User: My starting design is a 65-residue minibinder against the endospore appendages core domain-containing protein of Schinkia azotoformans. How does it sit?

Target: MSCGGKQNGGTHLPANQFCCPQHQIFVEDFCGSLVGSIPVTTPIWTAPTVNDYFQGTFTVTNNSDAALAIGANGTATTTVPPRSTVSISVNQPTSFNVILGPNQQADYCIRLYKRV

Starting binder: GYKKYKVTIKIKGKPIFIFIIDQPKDYEKPPTAKMKGDYVEIKYEDGSKIFIKEKPIEPPKIEEI

Predicted complex (target, then binder):
Amino acid sequence: MSCGGKQNGGTHLPANQFCCPQHQIFVEDFCGSLVGSIPVTTPIWTAPTVNDYFQGTFTVTNNSDAALAIGANGTATTTVPPRSTVSISVNQPTSFNVILGPNQQADYCIRLYKRV
Amino acid sequence: GYKKYKVTIKIKGKPIFIFIIDQPKDYEKPPTAKMKGDYVEIKYEDGSKIFIKEKPIEPPKIEEI
């Protein structure tokens, strides 16, 4: 019948219920770590096809004493300060990218959203 | 110039995880991709490393493209 979620004036409910059988969202997570010098031209992840994922979230924890950069789709313009965690959310990601200097270390998680 | 490599990692029940690696032509050794217990290590000649905390169902494949 109807999908979940109720609408009232001034009240917002999470729209987490996907009861419509024609389109479902699958969430896929990948985590790991980074060591190195890693240039922006070396992606941490690349999509198998351009339209596989409609959204992606990249979370990076900087385990170093100097700033590093993260981004998507061939660029890395978001700064992750020392000893800090930053997340970015990207529409239709095709790659996840970083800039790490020598001996910098980080942990990362990538969350990907696809429709089936 | 650069040489390009494609690393393919198959994980049960998940999409194929693919890296594209650009390596300067003057590097003598290709990058390596290895299963190490419950993770994959991608290692460059210069010591740079990318670790993926996933257990592949078979050894990672690396191929020049």

Reply: It has no reliably placed binding mode. All structures here are modeled, and every effect on binding is a prediction, not a measurement. The best design so far serves as the template for each variant.

User: Does I50F/K53R make the binder stick better?

Reply: No, predicted binding is worse. The substitutions enlarge a strand residue and swap a positive charge in a loop. Neither design docks convincingly, so contacts cannot explain the drop.

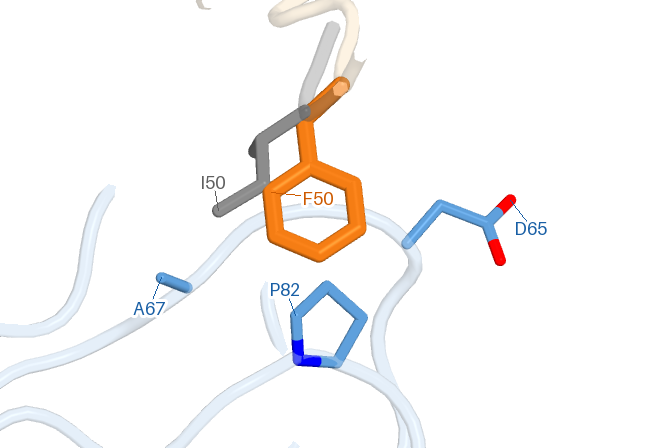
I50F near target D65, A67 and P82, with the old binder overlaid on the new pose (old side chain gray, new orange, target residues blue). Dashes in these pictures mark polar contacts in a single prediction; the text counts only contacts that most of the models share.

User: Is K53R alone harmful or helpful?

Reply: Neither; it is predicted to be roughly neutral, and the placement stays uncertain. That points to I50F as the liability in the pair. The starting design remains the template.

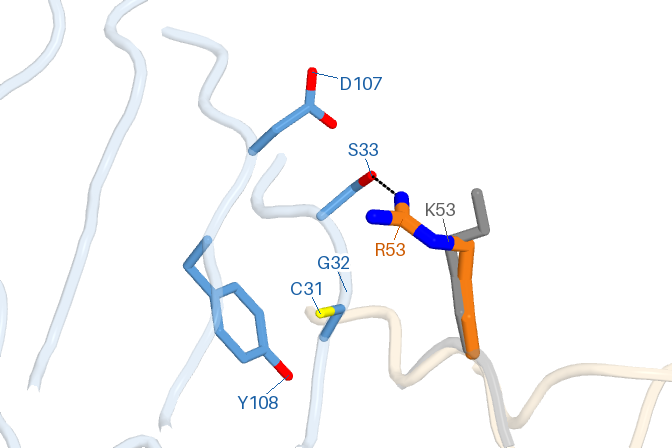
K53R with target C31, G32, S33, D107 and Y108.

User: Does F19M/I52L give better affinity than the template?

Reply: Yes, far better predicted affinity, and a defined complex appears. Binder M19 rests against target I44, and binder L52, on another strand, against target F30. Both new side chains may fit this hydrophobic surface more comfortably, though their contributions cannot be separated. This becomes the template.

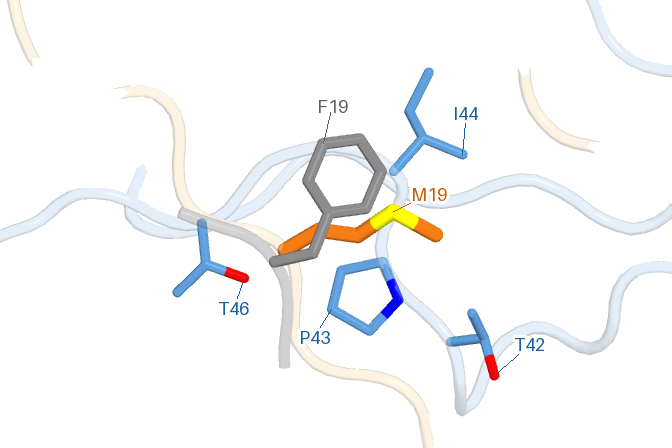
F19M with target T42, P43, I44 and T46.

User: Should F17I/L52I be considered a gain-of-binding variant?

Reply: No, it shows a large predicted loss and no longer docks reliably. In the template, binder F17 touches target F30, I44 and W45, and L52 also meets that F30. Losing the aromatic ring, or restoring the beta-branched isoleucine at 52, could spoil this cluster.

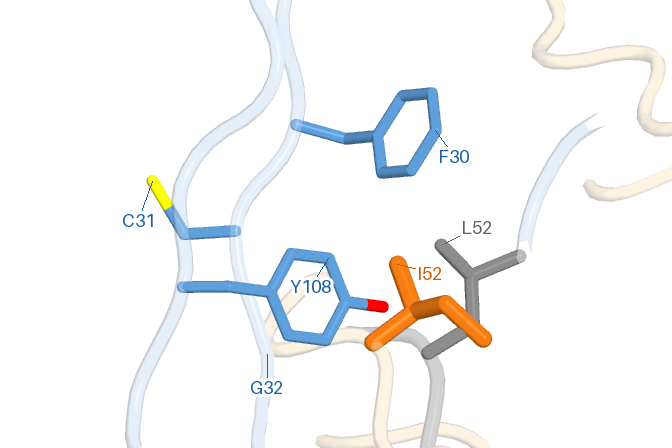
L52I with target F30, C31, G32 and Y108.

User: Does L52Q raise, lower or preserve binding?

Reply: It lowers predicted binding sharply. Glutamine gives up leucine's contact with target F30 for hydrogen bonds to target Y108 and the C31 backbone. Binder F51 gains target V35, while binder D22 loses target T41 and T42. The new polar bonds apparently cannot replace the hydrophobic packing.

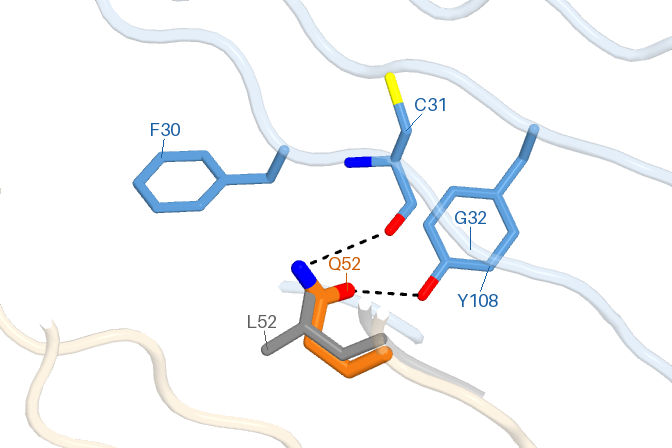
L52Q with target F30, C31, G32 and Y108.

User: Does K53G make it stick better?

Reply: No, modeled binding is worse. Glycine keeps the backbone hydrogen bond to target C31 but loses lysine's packing there, and may loosen the loop. Binder F51 picks up target V35, but binder I20 and D22 lose their links to target P43 and T42, respectively.

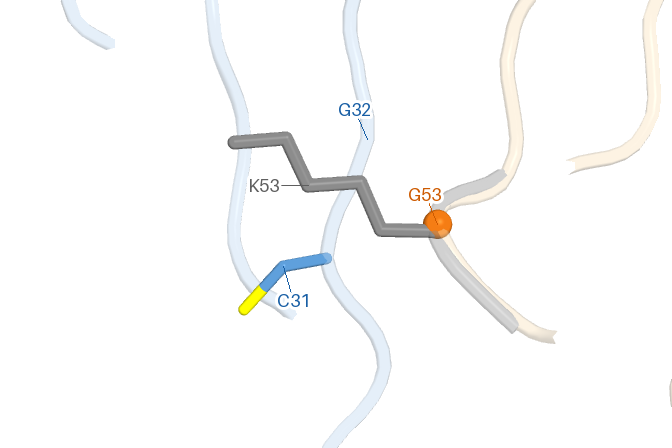
K53G with target C31 and G32.

User: Is I50Y harmful or helpful?

Reply: Very harmful, by prediction, leaving no dependable pose. Binder I50 nestles against target L34 and I38, an aliphatic patch where tyrosine's ring and hydroxyl probably fit poorly.

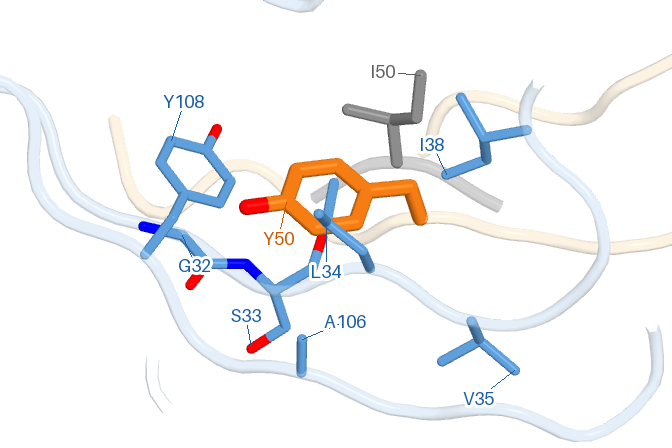
I50Y overlaid on the template's pose, with target G32 through V35, I38, A106 and Y108.

User: Does S48N/K53A improve on the template's affinity?

Reply: No, predicted affinity is far poorer and the docking becomes uncertain. Binder S48 lies against target G36 and hydrogen-bonds to the S37 backbone, a close approach that may exclude asparagine. Alanine also shortens the binder side chain beside target C31, so either substitution could be responsible.

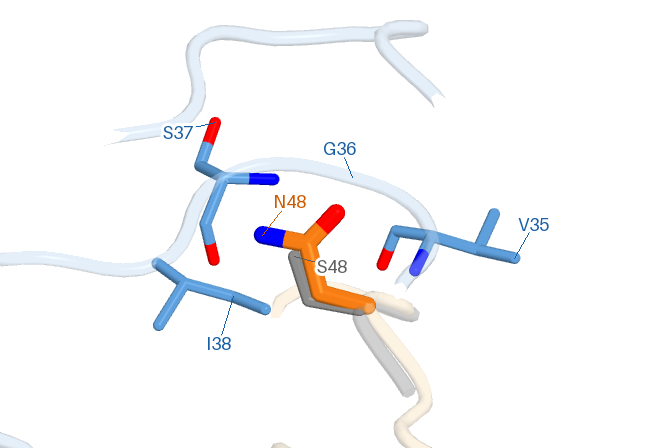
S48N overlaid on the template's pose, with target V35, G36, S37 and I38.

User: Is I18M a gain-of-binding variant?

Reply: Yes, it gains predicted binding and becomes the template. Like isoleucine, methionine pairs its backbone with target T46 and touches target T46 and P48. Binder I20 gains a backbone hydrogen bond to target T46 but loses target P43, and binder D22 loses its bond to target T42. These trades do not clearly explain the gain.

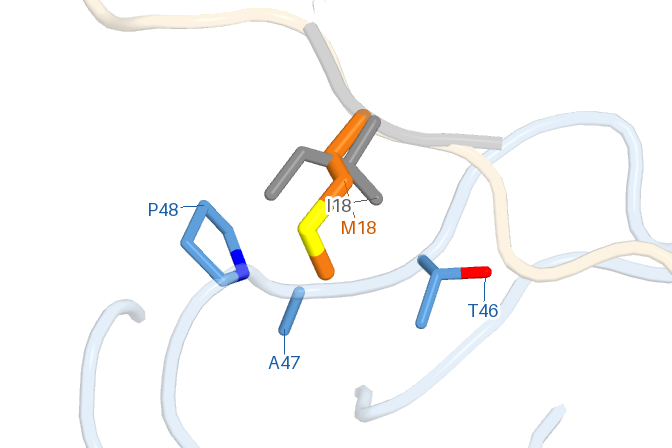
I18M with target T46, A47 and P48.

User: Does M18L/K49L raise, lower or preserve binding?

Reply: It lowers it greatly in the model, with no settled pose. Binder M18 and K49 make backbone hydrogen bonds to target T46 and V35, respectively. Leucine could in principle make those too, so the contacts leave the cause open.

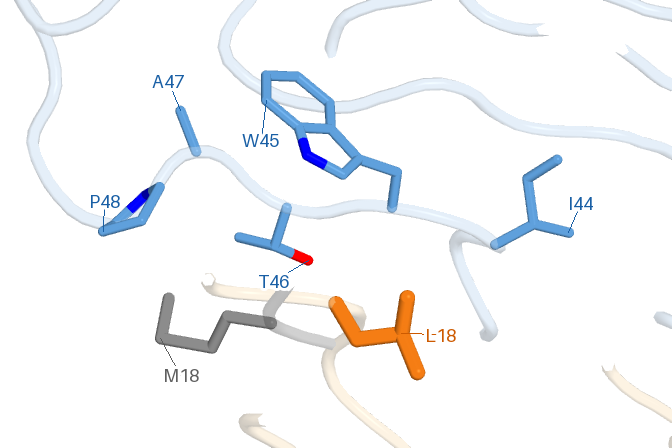
M18L overlaid on the template's pose, with target I44 through P48.

User: Does P15K/D46Y make the binder stick better?

Reply: No, predicted binding is far worse, without a trustworthy placement. Binder P15 leans on target E28, while binder D46 only grazes target S37. Lysine might seem suited to that glutamate, but losing proline's rigidity or adding a bulky tyrosine may disturb these binder loops.

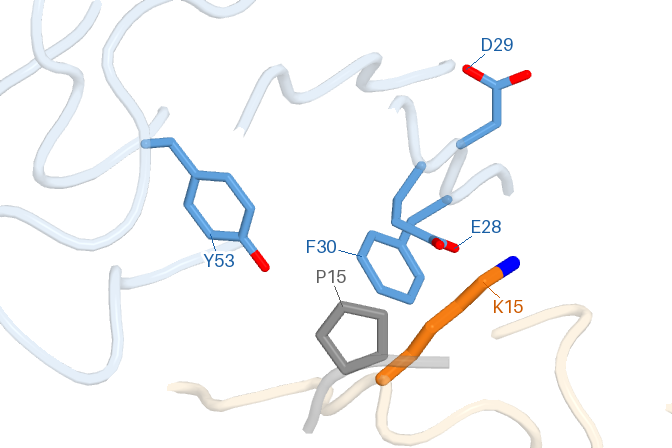
P15K overlaid on the template's pose, with target E28, D29, F30 and Y53.

User: Is K49A/K53M harmful or helpful?

Reply: It is predicted to be very harmful, and the defined pose disappears. In this template, the two binder lysines bond through their backbones to target V35 and C31, so no lost side-chain contact explains it. Their positive charge may matter, but that is conjecture.

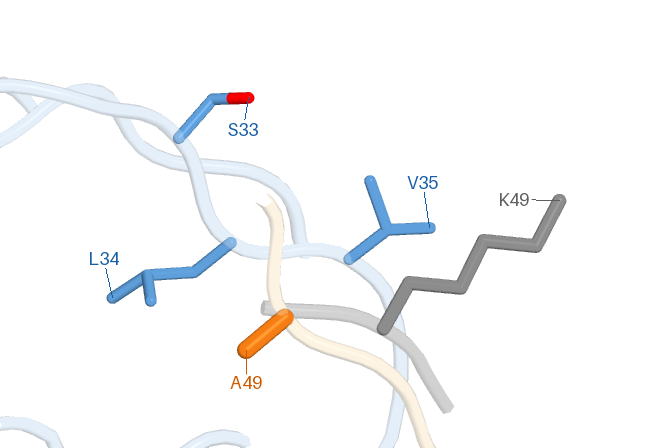
K49A overlaid on the template's pose, with target S33, L34 and V35.

User: Does I50W/F51T give better affinity?

Reply: No, computed affinity is far poorer, with no credible docking. Binder I50 fits among target L34, I38 and I44, where tryptophan is probably too large. Binder F51 covers target S33 and uses its backbone to bond with target S33 and Y108. Threonine would cover less, so both substitutions are suspect.

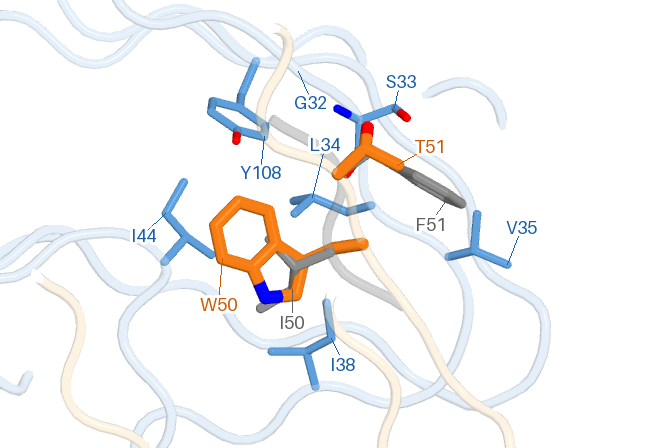
I50W/F51T overlaid on the template's pose, with target G32 through V35, I38, I44 and Y108.

User: Should Y44M/F51W count as gain-of-binding?

Reply: Yes, predicted binding improves, making this the template. Binder M44 touches target T42 as tyrosine does. Binder W51 keeps phenylalanine's contacts and also reaches target V35, while binder K14 gains target F30. The broader ring plausibly helps, though it is not tested alone.

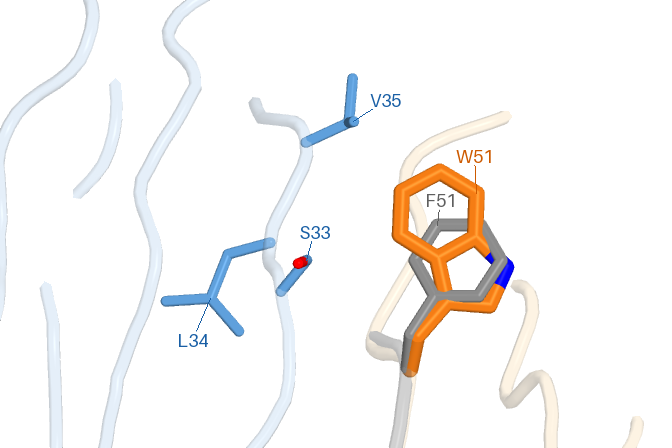
F51W with target S33, L34 and V35.

User: Does M18I/M19V raise, lower or preserve binding?

Reply: It raises predicted binding, and both substitutions are kept. Binder 18 returns to isoleucine with the same partners. Binder M19 only brushes target T42 through T46, whereas V19 settles against target I44. Binder F17 regains target I44, binder I20 trades its bond to target T46 for packing on target P43, and binder D22 bonds to target T42 again. Beta-branched residues may steady this strand, but since I18M helps in the earlier template, valine may be the real contributor.

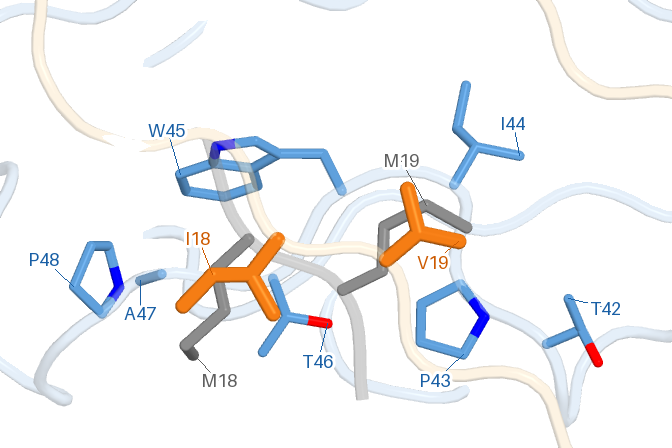
M18I/M19V with target T42 through P48.

User: Does F17M/K49E make it stick better?

Reply: No, predicted binding is worse. Binder M17 keeps target F30 and W45 but misses I44, and binder E49 retains lysine's contacts with target V35. Binder K14 and E54 lose target F30, and binder W51 loses target V35. A thinner hydrophobic cluster could be the cause, as could the charge reversal.

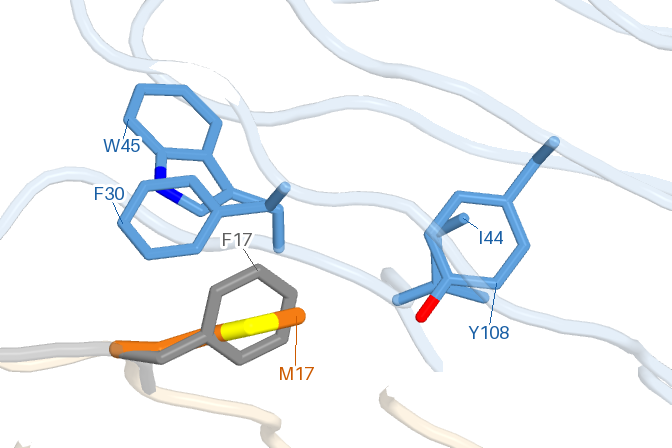
F17M with target F30, I44, W45 and Y108.

User: Which design is best overall?

Reply: The one carrying F19V/Y44M/F51W/I52L relative to the start. Its predicted binding is far better, and its interface is confidently modeled.

Final binder: GYKKYKVTIKIKGKPIFIVIIDQPKDYEKPPTAKMKGDYVEIKMEDGSKIWLKEKPIEPPKIEEI

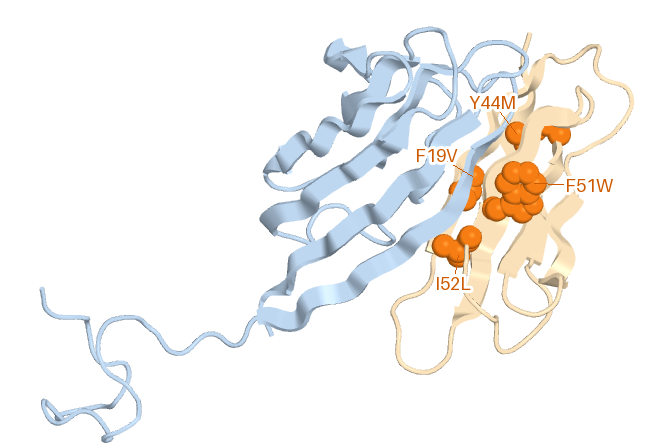
The final complex, with the target pale blue, the binder pale orange and side chains that differ from the start as orange spheres.

User: What does this target want from a binder?

Reply: The predictions favor two binder stretches that pair backbone to backbone with the target: I18 with target T46, and K49, W51 and K53 with target V35, S33 and C31. Between them lies a hydrophobic core. There the models favor aromatic F17 against target F30, I44 and W45, compact V19 against target I44, aliphatic I50 against target L34 and I44, and L52 against target F30. Binder 18 accepts isoleucine or methionine, and a broad ring at binder 51 suits target S33 and V35.

The clearest things to avoid are aromatics at binder 50, polar glutamine at 52 and glycine at 53. Keeping binder P15, D46, S48 and K49 also looks prudent, although their replacements appear only in pairs.